Designing a minibinder for Aeromonas cyanophycin synthetase

The target is cyanophycin synthetase from Aeromonas.

Target sequence: MKQIKIALTDTFGIKHEAAVFELNYAQKTVNRVETIGTTRTEDSSVTIAYQFKYWHSEDSWTGDKQPMILTNANGSTMFGGNVNGVTDVEHVEQFCISHLVEEVLPALDPEFKVLAEA

Starting binder sequence: DRVRRRLRRLIRLFRRKNGGTYILITNEIEIETEDGTRRITVYTFAALNGTIVGVLIVQEDETDGEVRIQIFFVEFDPN

Structure prediction before any mutation:
């Protein structure tokens, strides 16, 4: 699993200057419906549901401390997206990271910052 | 791909048993964790009226580059 350093204030009100984020799990669901006969039709979509864990700092991560689970304002730890009209999403972890940074974190903490790697 | 050849053979056999026209519903669930990847694919064969006539389930588990595949098939006999 890839680690991402993020500065944020979480929904518990705790400020993290350089939290280490890691995908905890992801579930991709592909649905395809094909009618086969004299004509062939296809309708498809992909749903991805995911959960991120994070440590307060790199020291907490390397020290094997218990991670926190990213939680929205409603108390849910599950995040996700639906993509209609596609047959697959090949790179699930990349999708989850992009969705986290582009869709989830801006709504959760508008002042969040993805930290550059040293 | 050995699994794809088996699936195609099963689909063709199933088409013959249930006539030339059917609905194929494919649901694929991929679970990614620290321990590896699990992919479950469910193929549901239905008549045009929506009656389910068969289900094929393929489970693939990948751990440290090793892949294991399990196949389960259920056929429903209408009255």
């Amino acid at each position: 699993m890839k680690q991402i350093k993020i500065a944020l204030t979480d929904t518990f009100g705790i400020k993290h200057e350089a939290a280490v984020f890691e995908l905890n799990y992801a579930q991709k669901t592909v649905n395809r419906v094909e009618t086969i006969g004299t004509t062939r039709t296809e309708d498809s979509s992909v749903t991805i549901a995911y959960q991120f864990k994070y440590w307060h700092s790199e020291d907490s991560w390397t020290g094997d401390k218990q991670p926190m689970i990213l939680t929205n304002a409603n108390g849910s730890t599950m995040f996700g997206g639906n993509v209609n009209g596609v047959t697959d999403v090949e790179h699930v972890e990349q999708f989850c990271i992009s969705h986290l940074v582009e869709e989830v974190l801006p709504a959760l903490d508008p002042e969040f910052k993805v930290l550059a790697e040293a | 791909d050995r699994v794809r050849r088996r699936l195609r053979r099963l689909i063709r056999l199933f088409r013959r048993k249930n006539g030339g026209t059917y609905i194929l519903i494919t649901n694929e669930i991929e679970i990614e964790t620290e321990d590896g990847t699990r992919r479950i694919t469910v193929y549901t064969f239905a008549a045009l009226n929506g009656t389910i006539v068969g289900v094929l389930i393929v489970q693939e588990d990948e751990t440290d580059g090793e892949v294991r595949i399990q196949i389960f098939f259920v056929e429903f006999d209408p009255n």

All structures and binding effects here are computed, and none has been tested by experiment.

What does L24Y do in the binder's first strand?

Prediction: It is expected to hurt, so the starting design stays. Binder L24 makes a backbone hydrogen bond with target E34. With tyrosine there, the binder cannot be placed reliably on the target. The larger ring may be hard to accommodate, but there are no dependable new contacts to confirm this.

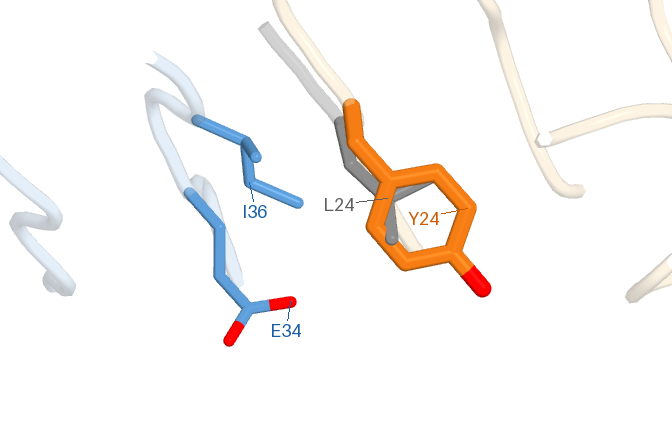
Binder L24Y with target E34 and I36, showing the old side chain in gray, the new one in orange and target residues in blue. Throughout, dashed lines are the polar contacts of just the one model drawn; the description keeps to bonds found in a majority of the models.

How does E32I, near the end of that strand, affect the complex?

Prediction: Predicted binding is far stronger, and this becomes the best design so far. Both residues form a backbone hydrogen bond with target A26 and rest against target V92. A nonpolar valine is probably a better neighbor for isoleucine than for charged glutamate. Elsewhere, binder N27 gains a hydrogen bond to target N31, and binder E28 a salt bridge with target K28.

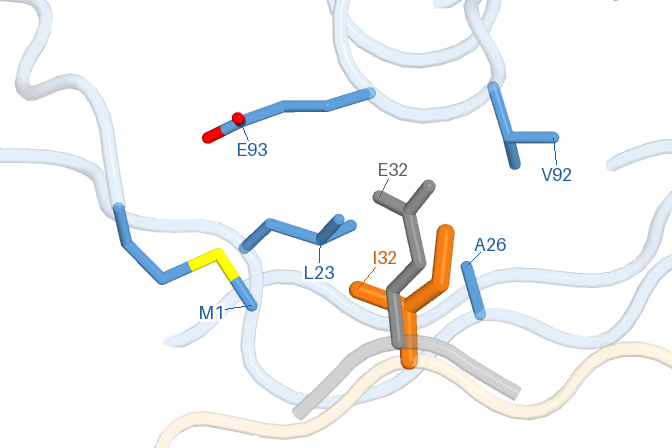
Binder E32I with target M1, L23, A26, V92 and E93.

With I32 carried forward, what follows from E28W in the middle of the strand?

Prediction: This design is a far poorer predicted binder and is set aside. Tryptophan keeps the backbone bond to target V30 and lies against target V30 and R32, while binder I31 gains contact with target Q27. However, the salt bridge to target K28 disappears, as does the bond from binder N27 to target N31. These losses may outweigh both the added packing and the removal of a negative charge near target D88.

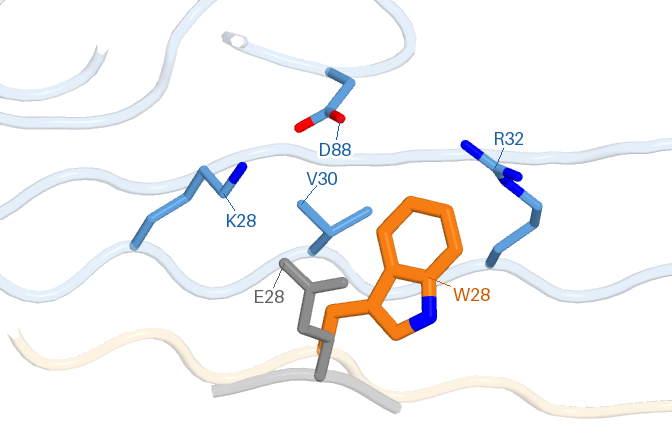
Binder E28W with target K28, V30, R32 and D88.

What if E30D shortens another of the strand's acidic side chains?

Prediction: The design is predicted to bind more weakly, so E30 stays. Like glutamate, aspartate meets target K28 through a backbone bond, packing and a salt bridge. Binder E28, however, loses its own bridge to K28 and is no longer close to target D88. The cost may therefore come from disturbing a neighbor.

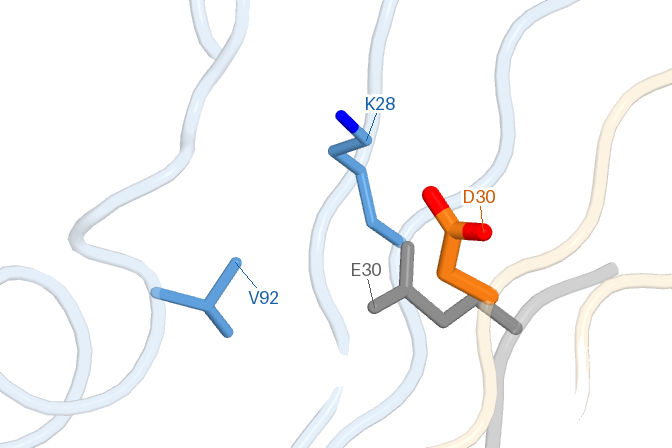
Binder E30D with target K28 and V92.

And the same shortening, E34D, in the loop after the strand?

Prediction: Predicted binding is about the same, and E34 is retained. Either acid forms a salt bridge with target K53. Aspartate also sits near the like charge of target E22, with no evident net penalty.

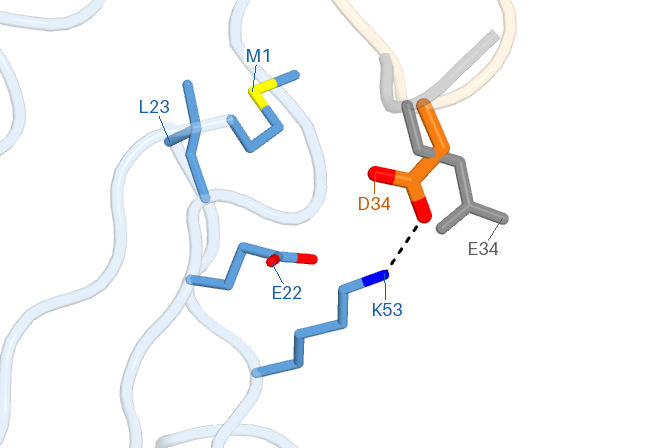
Binder E34D with target M1, E22, L23 and K53.

What happens when E30L replaces a binder charge with a nonpolar side chain?

Prediction: Little change is expected, and the substitution is not kept. Leucine gives up the salt bridge to target K28 but preserves the backbone bond and packing there. Lysine has a long hydrocarbon stem, and contact with it may compensate. Binder R39 now lies near the like charge of K28, while binder E28 is no longer near target D88.

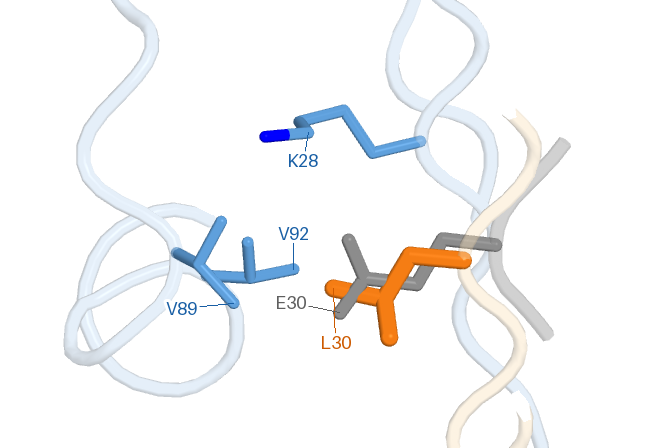
Binder E30L with target K28, V89 and V92.

How does the strand respond to two tryptophans, Y22W and E30W?

Prediction: The pair is predicted to destabilize the complex greatly and is dropped. Binder W22 keeps tyrosine's backbone bond and packing with target I36. Binder W30 still bonds to the backbone of target K28 and reaches target D88 and V89, but both salt bridges to K28 vanish. Binder T21 also loses contact with target G37. Leaving the lysine without either acid is a plausible cost, though neither substitution can be blamed alone.

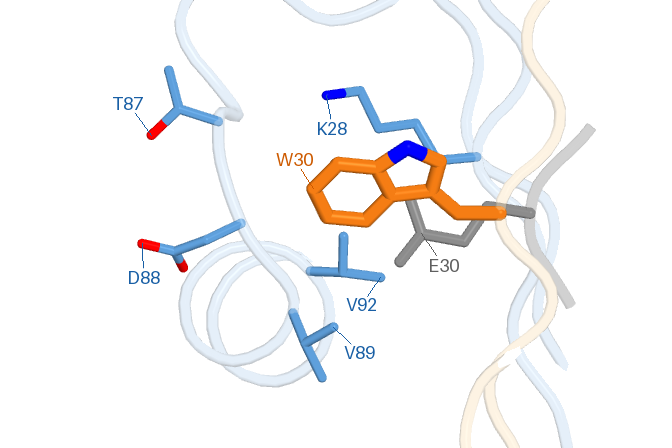
Binder E30W with target K28, T87, D88, V89 and V92.

What comes of combining I23N and E28V in the same strand?

Prediction: Predicted binding is weaker, and neither is carried forward. Binder I23 only grazes target V33, E34 and T35, whereas asparagine forms a hydrogen bond to T35. Binder V28 keeps its backbone bond to target V30 and nestles against it, but cannot form a salt bridge with target K28. That loss echoes E28W, although the two substitutions' effects cannot be separated here.

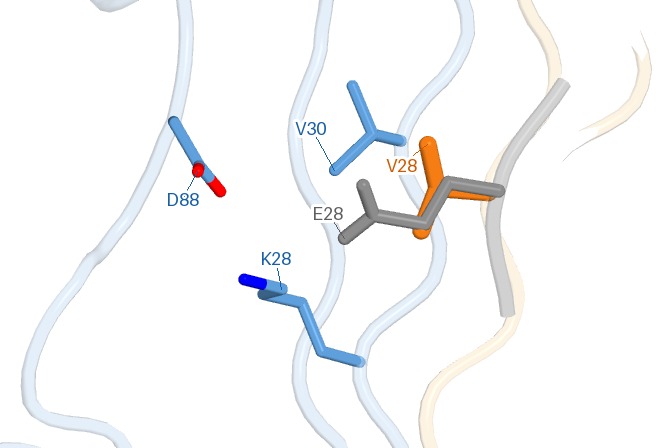
Binder E28V with target K28, V30 and D88.

What is the effect of I29Q, which puts a polar side chain between the strand's E28 and E30?

Prediction: It is expected to help, giving a new best design so far. Both side chains lie against target Q27, and the only contact change is that binder T21 leaves target G37. Glutamine may suit its polar neighbor, but the contacts do not explain the gain.

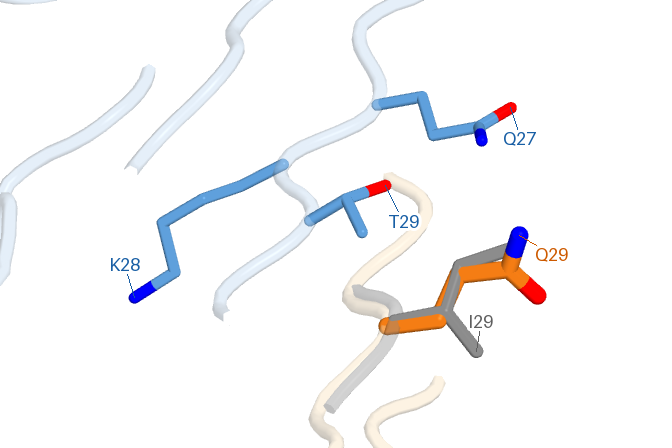
Binder I29Q with target Q27, K28 and T29.

Starting from that design, what do Y22I and Q29V do together?

Prediction: The design is predicted to bind more tightly, so I22 and V29 join I32 in the best design so far. Binder V29 maintains the contact with target Q27. Binder I22 keeps the backbone bond to target I36 but loses tyrosine's packing against it. Instead, I11 and R15 of the binder's helix reach I36, and R15 forms a hydrogen bond to the backbone of target G37. Removing the ring may let the helix approach, but the credit belongs to the pair.

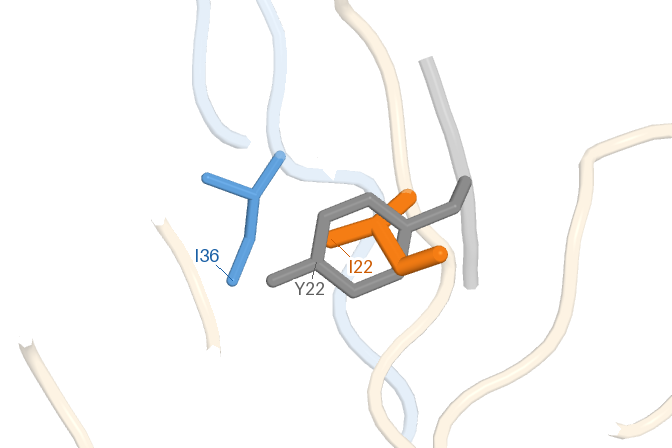
Binder Y22I with target I36.

How do L24E and E30D affect this updated strand?

Prediction: Together they are expected to hurt, and both are discarded. Binder L24 now touches target I36. Glutamate loses that contact and brings a negative charge near target E34, though the backbone bond survives. Binder D30 keeps its contacts with target K28, but binder E28 again loses its bridge, and binder R39 comes near that lysine. Either substitution could contribute, and a new contact between binder I32 and target A26 does not make up the difference.

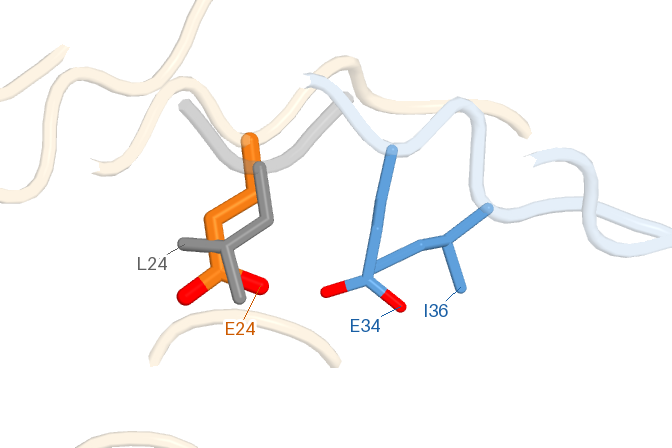
Binder L24E with target E34 and I36.

What about I32F near the strand's end, along with E34A in the adjoining loop?

Prediction: This is a poorer predicted binder, so I32 and E34 remain. Phenylalanine preserves the backbone bond to target A26 and the contact with target V92, and adds packing against A26. Alanine only brushes target M1 and loses the salt bridge to target K53. The missing bridge is a plausible cause, but the bulkier ring could also be responsible.

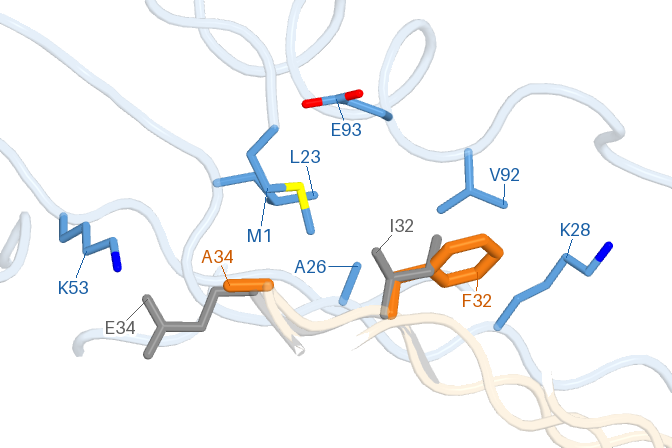
Binder I32F and E34A with nearby target residues, including M1, A26, K53 and V92.

What does trimming the early part of the strand with I22V do?

Prediction: Predicted binding is essentially unchanged, and I22 stays. Both residues engage target I36 through a backbone hydrogen bond, so isoleucine's extra carbon appears to add little.

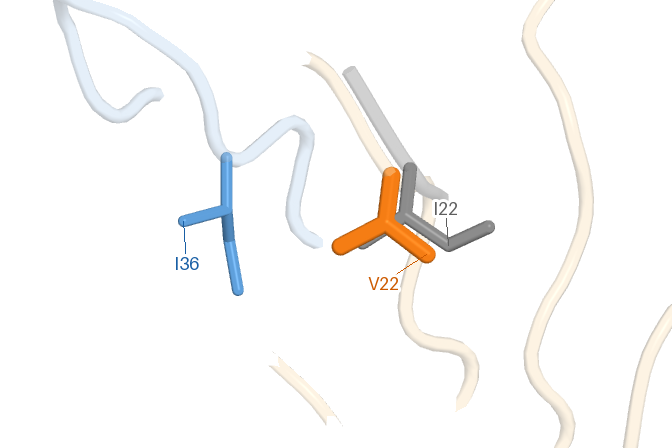
Binder I22V with target I36.

How does a large ring fare a little farther along, with I25W?

Prediction: The design is predicted to bind about as well, and I25 is kept. Tryptophan rests against target V33 just as isoleucine does. There seems to be room for the ring, but it finds no new partner.

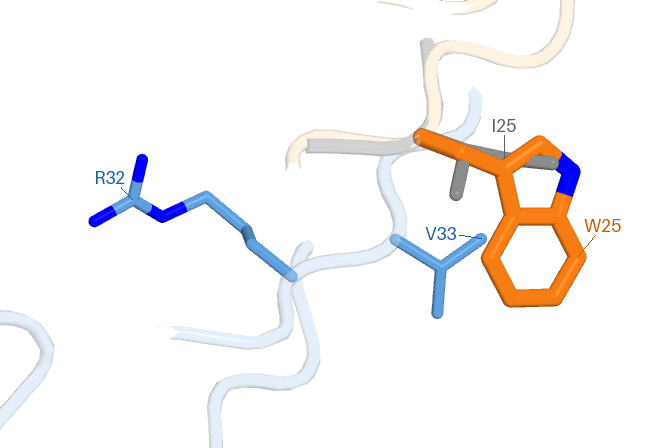
Binder I25W with target R32 and V33.

What changes when I31V shortens another nonpolar strand residue?

Prediction: The effect is expected to be neutral, so I31 remains. Valine retains the contact with target Y25 and adds one with target Q27. An extra contact need not mean stronger predicted binding.

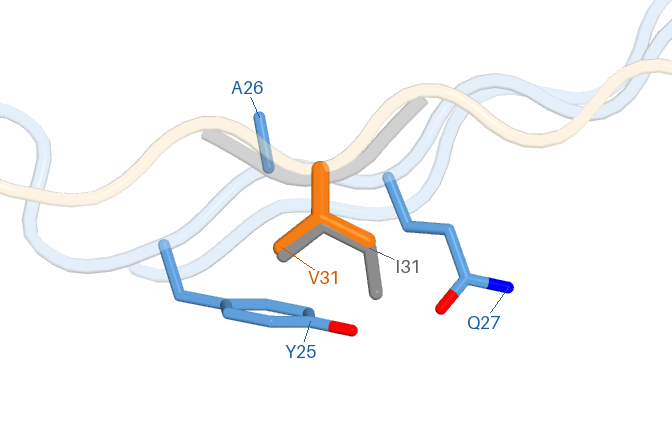
Binder I31V with target Y25, A26 and Q27.

What happens when I32L moves the branch point of that binder side chain?

Prediction: This is a comparable predicted binder, and I32 is retained. Leucine keeps the backbone bond to target A26 but leans against target E93 instead of V92. Nonpolar character at this size may matter more than exact shape.

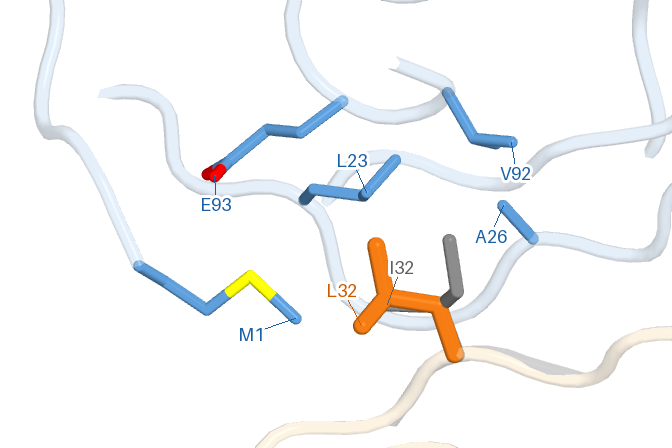
Binder I32L with target M1, L23, A26, V92 and E93.

The best design overall carries Y22I, I29V and E32I relative to the start. It is predicted to bind far more tightly than the starting design, and its interface is modeled with confidence.

Final binder sequence: DRVRRRLRRLIRLFRRKNGGTIILITNEVEIITEDGTRRITVYTFAALNGTIVGVLIVQEDETDGEVRIQIFFVEFDPN

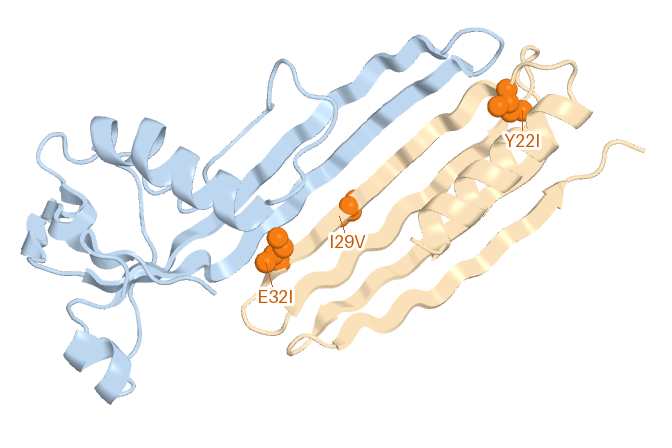
The final complex, with the target in pale blue, the binder in pale orange and side chains that differ from the start as orange spheres.

The predictions favor a binder that pairs a strand with the target's own. Binder positions 22, 24, 26, 28, 30 and 32 make backbone hydrogen bonds to target I36, E34, R32, V30, K28 and A26, respectively. The clearest side-chain preference is at binder position 32, near target V92, where isoleucine does far better than glutamate and leucine serves about as well as isoleucine. At the other end, the favored arrangement has isoleucine or valine at binder position 22, with binder L24, I11 and R15 gathered around target I36.

Among the binder's charges, the predictions favor keeping E28 paired with target K28, since every design that loses this bridge fares worse. Binder position 30 accepts glutamate or leucine, and either acid at position 34 pairs with target K53. Binder position 25 accepts isoleucine or tryptophan, and position 31 isoleucine or valine. At position 29, glutamine improves on isoleucine, while valine is introduced only together with Y22I.

The substitutions to avoid on their own are L24Y, E28W and E30D. The predictions also disfavor Y22W with E30W, I23N with E28V, L24E with E30D, and I32F with E34A. No design that introduces a new aromatic side chain improves predicted binding, so the favored binder relies on modestly sized nonpolar residues along the paired strand and acids that reach the target's lysines.